# A nanobody against an iron-sulfur cluster assembly accessory protein

Target, an iron-sulfur cluster assembly accessory protein from an Archaeoglobi archaeon: MVSISEEAIEEIKNVMEAEGLENSYLRIYISGVNCSGVQFGLALDDEVREGDVKTEIGGINVVYEEILEDYLKDIEISVIDTEFGKRFLIKTSSPDFCGSCGGC

Starting binder, a nanobody (VHH) of 124 residues: QVQLVESGGGLVQAGDSLRLACAASGITSSIKIMGWFRQAPGKEREYIARISRNGGSTYYADSVKGRYTISRDNAKNTAYLQMNSLKPEDTANYYCAAGSRYLPVGPDYGFQYWGQGTQVTVSS

Co-folded model of the target and the binder:
């Protein structure tokens, strides 16, 4: 299933609290596709839509479209500190999308 | 659709202050974050500051921390960048950015809308 590191959970909760969004959903979505595979994004959303899967991870309500289930089976969401602020990393074991790309 | 227009750039002396403004228009209710980037000639674009809608979360790059202050007036849909103690290395084209996401992932800092840029030149 989706896993979220303790540090990532804490940062998401801190953002929610700072913005008054404690009742929002963490939405996982596809932001793009490249040679490394599917790229994911994170959003704070106040709706659950038809075709969404809803779950809870570390006290955070998580939603995503059901069609993404296979892509999200083994994803790991983490956060790092950078010179430019905190940045989320989403690691996946999804199949290599660029079968004809030599340099992935 | 959101449009962003920067203003307040110009030529200043080292040690001077300058205040940039970024006015948003269009569907501004979707804007959750606003930020500033800069790009010096021959360099990659640098992410320098961000502010959330409620002002509860801010970010500053180390290169500007303590000298730059980002603020936001939601009634005017405008973000401001106060730049103090300017140095020649701050010379760059400054871009405003806005987005609908609070949680940056990978190279995606959550910004979808970009201004045209305003030039800041700091002479010694």
């Amino acid at each position: 299933m989706v896993s979220i590191s303790e540090e990532a959970i804490e940062e998401i909760k801190n953002v929610m609290e700072a913005e008054g969004l404690e009742n929002s959903y963490l939405r996982i979505y596809i932001s793009g596709v490249n040679c490394s595979g599917v790229q994911f994004g994170l959003a704070l959303d106040d709706e659950v839509r038809e075709g969404d899967v809803k779950t809870e991870i570390g006290g955070i309500n998580v939603v995503y479209e059901e069609i993404l289930e296979d892509y999200l089976k083994d994803i790991e969401i983490s956060v790092i500190d950078t010179e430019f602020g905190k940045r989320f990393l989403i690691k996946t074991s999804s199949p290599d999308f660029c079968g004809s790309c030599g340099g992935c | 659709q959101v449009q962003l227009v920067e203003s307040g750039g110009g030529l200043v002396q080292a040690g001077d202050s300058l205040r940039l403004a970024c006015a948003a228009s269009g569907i501004t209710s979707s804007i959750k974050i606003m930020g500033w980037f800069r790009q010096a000639p021959g360099k990659e674009r640098e992410y320098i500051a961000r502010i959330s809608r409620n002002g509860g979360s801010t970010y500053y790059a180390d290169s500007v921390k303590g000298r730059y202050t980002i603020s936001r007036d939601n009634a005017k849909n405008t973000a401001y960048l106060q730049m103090n103690s300017l140095k020649p290395e701050d010379t760059a084209n400054y871009y405003c950015a806005a987005g609908s996401r609070y949680l940056p992932v990978g190279p995606d800092y959550g910004f979808q809308y970009w201004g045209q840029g305003t030039q800041v030149t700091v002479s010694s």

All structures and binding outcomes here were computed rather than measured. Residues are numbered sequentially along each chain, not by an antibody scheme.

The site combined a target helix bearing V15 and E19 with strands bearing Y29, L42, L44 and F88. In the starting model, the binder's CDR3 laid Y102, L103 and V105 across the hydrophobic part of this surface, while P104 and G106 formed main-chain hydrogen bonds with target F88. In CDR2, S52 and N54 hydrogen-bonded to target E19. Binder Y47, Y59 and A61 gathered around target F84.

## CDR3 and the hydrophobic patch

The starting design served as the running best for G110N, which added an amide side chain to a CDR3 position with no consistent target contact. The predicted interface was likely worse than that of the running best. The variant had no reliable pose, and the contacts did not explain why. Glycine may have allowed a loop shape that asparagine disfavored.

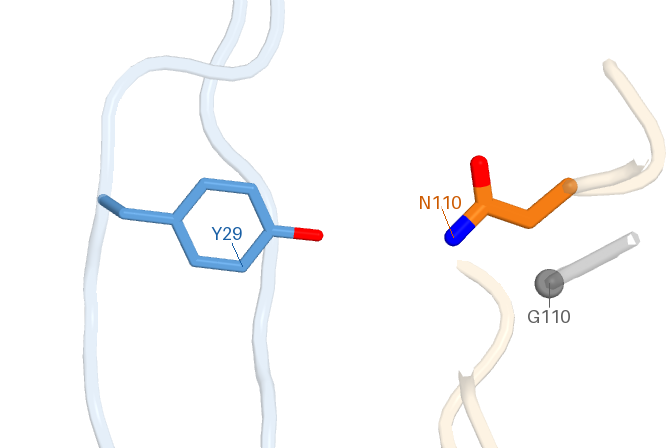
G110N with target Y29, showing the old residue in gray, the new side chain in orange and the target in blue. These views use one predicted model apiece and draw its polar contacts as dashes; only those that persist from model to model count as bonds in the text.

Y102R put arginine in place of a tyrosine that lay against target V15, E19, L21 and L44. In its presence, predicted binding appeared diminished. The complex could not be modelled with confidence. Although arginine could in principle pair with E19, a flexible, charged side chain probably could not reproduce tyrosine's fit among mostly nonpolar neighbors.

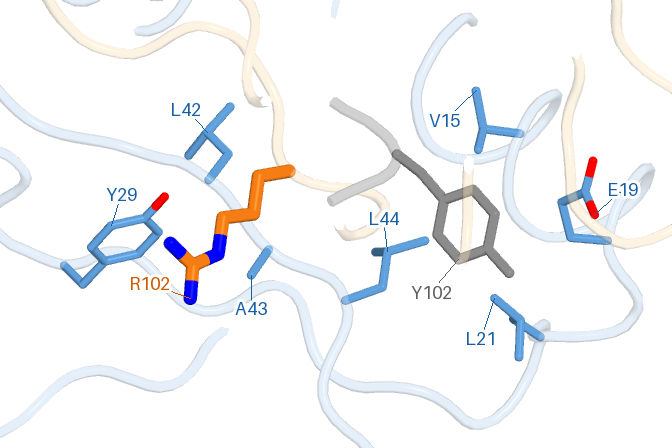
Y102R, superimposed on the earlier pose, with target V15, E19, L21 and L44.

L103G removed the leucine side chain that nestled among target V15, L42, L44 and F88. According to the prediction, this variant bound worse than the running best. No dependable pose emerged. Glycine likely left empty the hydrophobic space that leucine had fitted, and may also have loosened the loop.

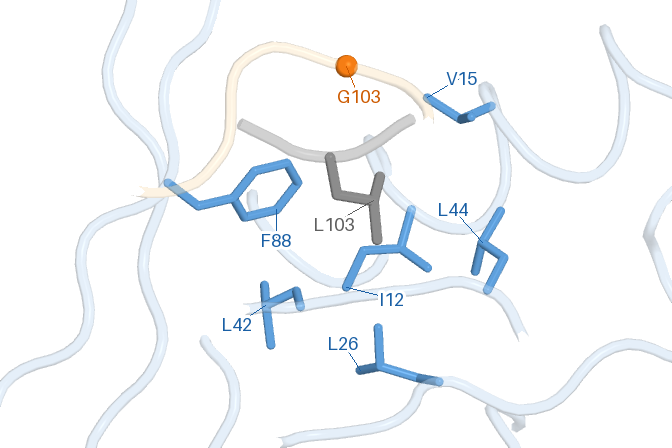
L103G, overlaid on the earlier pose, with target V15, L42, L44 and F88.

Y102F kept the ring that touched target V15, E19, L21 and L44 and removed only its hydroxyl. The mutation was predicted to be detrimental relative to the running best, and the binder's placement became uncertain. This suggested that the hydroxyl mattered, though Y102 had shown no hydrogen bond to the target that would explain it.

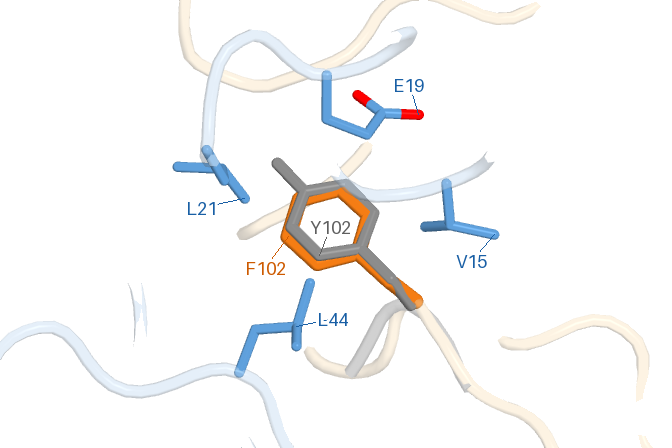
Y102F with target V15, E19, L21 and L44.

## The helix end and the strand edge

In CDR2, N54T exchanged an asparagine that hydrogen-bonded to the backbone of target E19 for threonine. With this mutation, predicted binding held about steady. T54 rested against E19, hydrogen-bonded to it through both backbone and side chain, and also bonded to the backbone of target A18. The added contacts brought no clear gain, perhaps because one polar arrangement had simply replaced another, and the mutation was not kept.

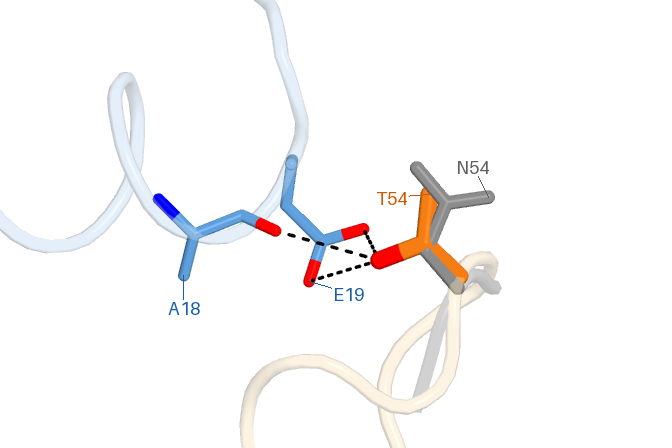
N54T with target A18 and E19.

G106R placed a long, charged side chain on the CDR3 glycine whose backbone paired with that of target F88. The computed interface was likely poorer than that of the running best. There was no trustworthy pose to inspect. Backbone pairing brings two chains close together, so arginine may have crowded the strand or changed the local turn.

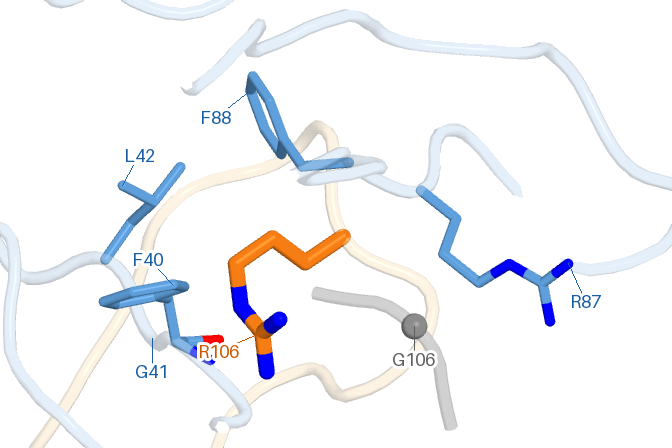
G106R, placed on the earlier pose, with target F40, L42, R87 and F88.

V105K introduced lysine where the binder's valine had contacted target G41, L42, F88 and I90. With lysine present, modelled binding appeared reduced, and no well-defined complex resulted. A compact, branched side chain probably suited this spot better than a longer one, and burying a charge would have added to the cost.

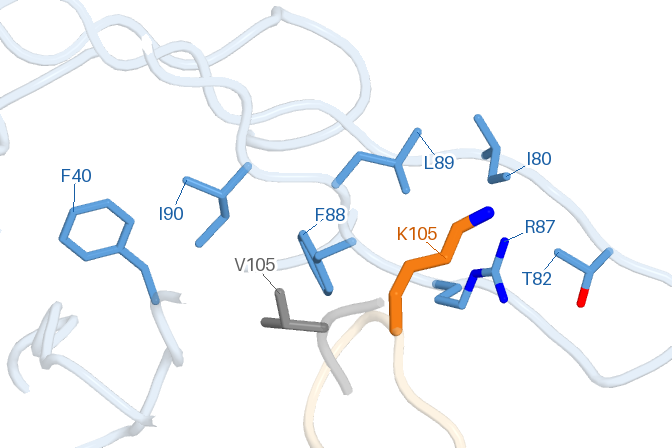
V105K, overlaid on the earlier pose, with target F40, R87, F88 and I90.

## Between the helix and the strands

L103M offered target V15, L42, L44 and F88 a methionine in place of the leucine they had surrounded. The prediction had this variant binding less well than the running best. Its contacts could not be assigned reliably. Methionine is hydrophobic and similar in size, but unbranched and more flexible, so leucine's shape seemed to matter as well as its nonpolar character.

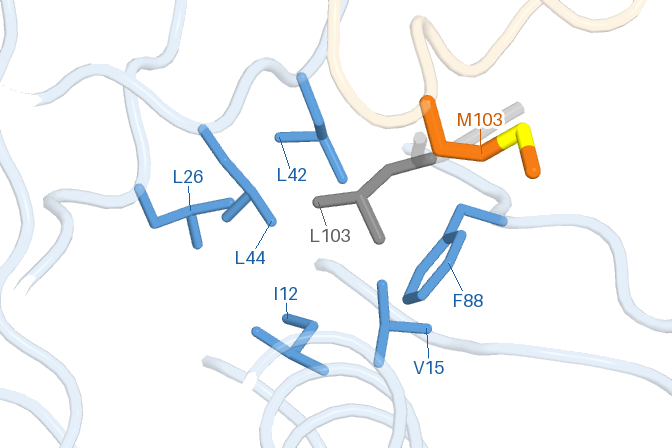
L103M, superimposed on the earlier pose, with target V15, L42, L44 and F88.

L103W replaced the same leucine, in the same hydrophobic cluster, with a large indole. This mutation was predicted to harm binding relative to the running best, and it gave no convincing pose. Tryptophan was probably too bulky. Together, the glycine, methionine and tryptophan variants pointed to a space closely matched to leucine.

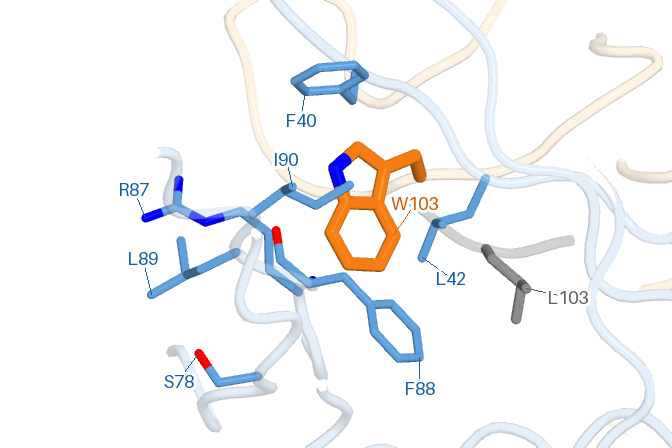
L103W, placed on the earlier pose, with target F40, L42, F88 and I90.

## CDR2 and target E19

S52I substituted isoleucine for the binder serine that hydrogen-bonded to target E19. Introducing it gave looser predicted binding, and the starting design remained the running best. The variant's position on the target was unresolved. Isoleucine has no hydroxyl, so it likely removed a partner for the glutamate while setting nonpolar bulk beside it.

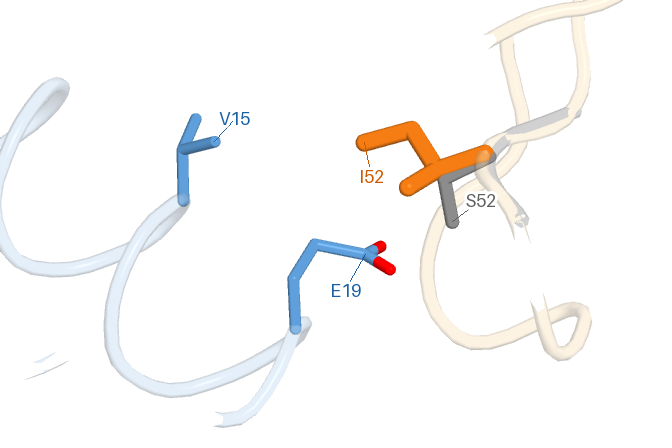
S52I, overlaid on the earlier pose, with target V15 and E19.

N54R put arginine at the position where asparagine had bonded to the backbone of target E19. The predicted interface was likely better than that of the running best, and this variant took its place. R54 kept a hydrogen bond to the E19 backbone, lay against that residue and bonded to it through its own backbone too. Binder R53 and G56 also gained backbone hydrogen bonds to E19. No salt bridge appeared, so the benefit may have come from the loop settling around the glutamate more than from the new charge.

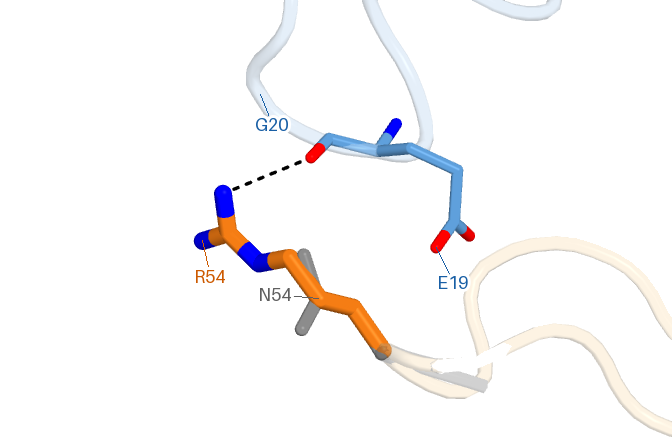
N54R with target E19 and G20.

## The strand and helix flanks

On the N54R background, V105Y enlarged the valine that had touched target G41, L42, F88 and I90 in the starting model. In the presence of tyrosine, predicted binding appeared weakened. Y105 hydrogen-bonded to the backbone of target F40 and contacted F40, G41, F88, L89 and I90. Binder R101, P104 and Y109 gained contacts with target A43, F88 and T82, respectively. However, binder Y102 lost target V15, L103 lost L42, and G106 lost a backbone hydrogen bond to R87. The larger side chain seemed to have shifted CDR3, trading central contacts for less useful ones.

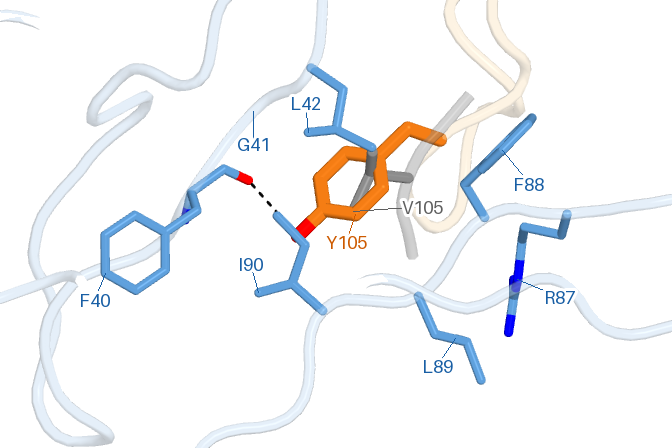
V105Y with target F40, G41, F88, L89 and I90.

G56E added an acidic side chain to the CDR2 glycine whose backbone now bonded to target E19. According to the prediction, the variant bound worse than the running best. E56 only grazed target A18, and the backbone bonds to E19 from both this position and binder R53 disappeared. Repulsion between the glutamates, or the loss of glycine's conformational freedom, could have disturbed the loop.

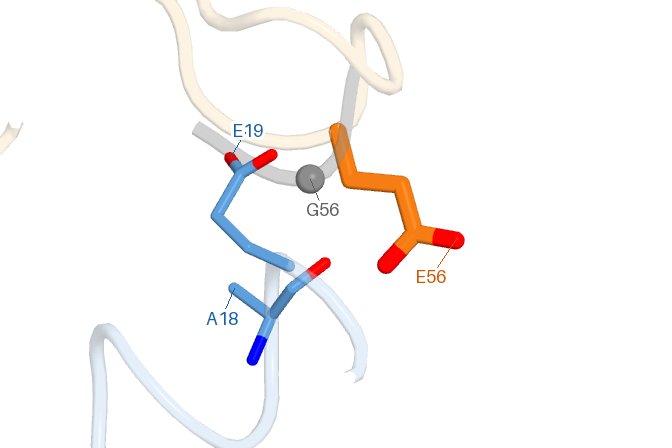
G56E with target A18 and E19.

## The periphery of CDR3

S100R replaced a binder serine that had no persistent target contact. The mutation was predicted to be beneficial, and the design carrying N54R and S100R became the running best. R100 made no persistent contact either, so the contacts left the gain unexplained. One possibility was longer-range attraction to the acidic target, and another was an effect on the shape of CDR3.

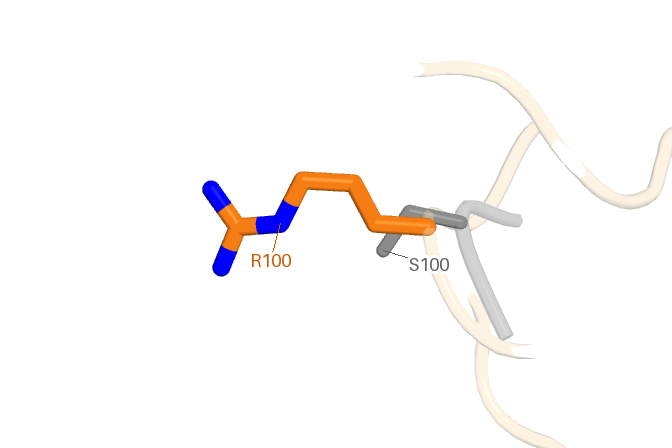
S100R, with no target residue near enough to be drawn.

D108E lengthened by one methylene a binder aspartate that only brushed target R87. With it introduced, predicted binding was much looser, and the mutation was dropped. No credible pose was found. So slight a contact did not account for so large a loss, though the shorter aspartate may have helped hold CDR3 in shape.

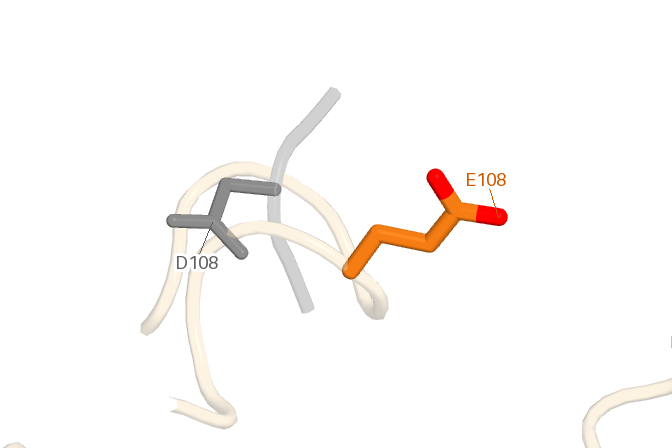
D108E, superimposed on the earlier pose, with no target residue close enough to be shown.

## CDR2 and the helix face

S57Y put tyrosine in place of a CDR2 serine that made only glancing contact with target E19. The predicted interface was likely far better than that of the running best, and the mutation was kept. Y57 lay against target E11 and V15 and hydrogen-bonded to E11. Binder G55 gained a backbone hydrogen bond to target E19, while Y59 gained packing against target G85 and P104 against F88. Binder V105 lost its contacts with target G41, F88 and I90. Tyrosine probably suited this helix face because its ring could cover the valine while its hydroxyl reached a glutamate beyond the range of serine.

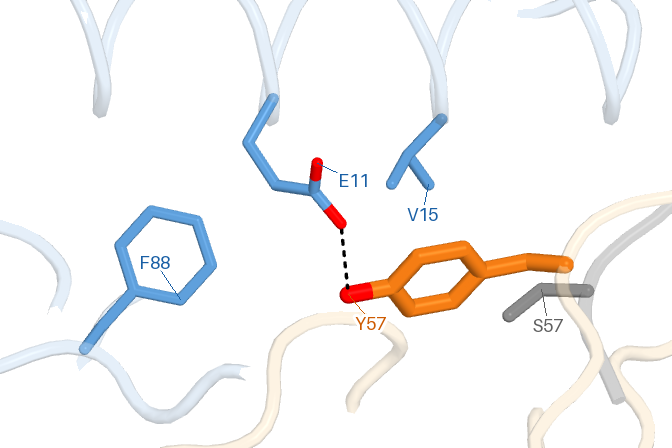
S57Y with target E11, V15 and F88.

## The whole interface

The best design overall carried N54R, S57Y and S100R. It had a confidently modelled interface and was predicted to bind far better than the starting design.

Final binder: QVQLVESGGGLVQAGDSLRLACAASGITSSIKIMGWFRQAPGKEREYIARISRRGGYTYYADSVKGRYTISRDNAKNTAYLQMNSLKPEDTANYYCAAGRRYLPVGPDYGFQYWGQGTQVTVSS

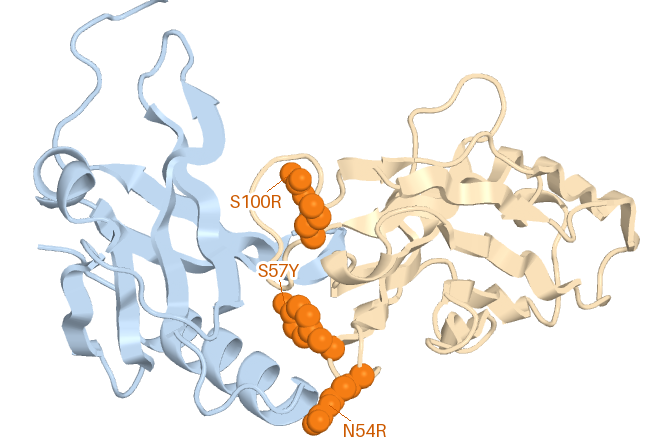
The final complex, with the target in pale blue, the binder in pale orange and the side chains changed by N54R, S57Y and S100R as orange spheres.

Along the target helix, the predictions favored a CDR2 loop that wrapped E19 with the small hydroxyl side chain of S52 and the backbone of binder residues 53 to 56. Arginine was preferred at position 54, where threonine was neutral, and tyrosine at 57 extended the interface over target E11 and V15. At the other side of the site, binder E46, Y47, Y59 and Y109 surrounded target F84, though none was varied.

On the hydrophobic patch, the predictions favored a close match in shape: tyrosine with its hydroxyl at binder position 102, leucine at 103, compact valine at 105 and glycine at 106, with the P104 backbone paired to target F88. At the periphery they favored arginine at 100 and aspartate at 108, for reasons the contacts did not reveal. They argued against putting charge or extra bulk into the patch, against nonpolar bulk at 52 or an acid at 56, and against assuming that conservative mutations such as Y102F, L103M and D108E would be harmless.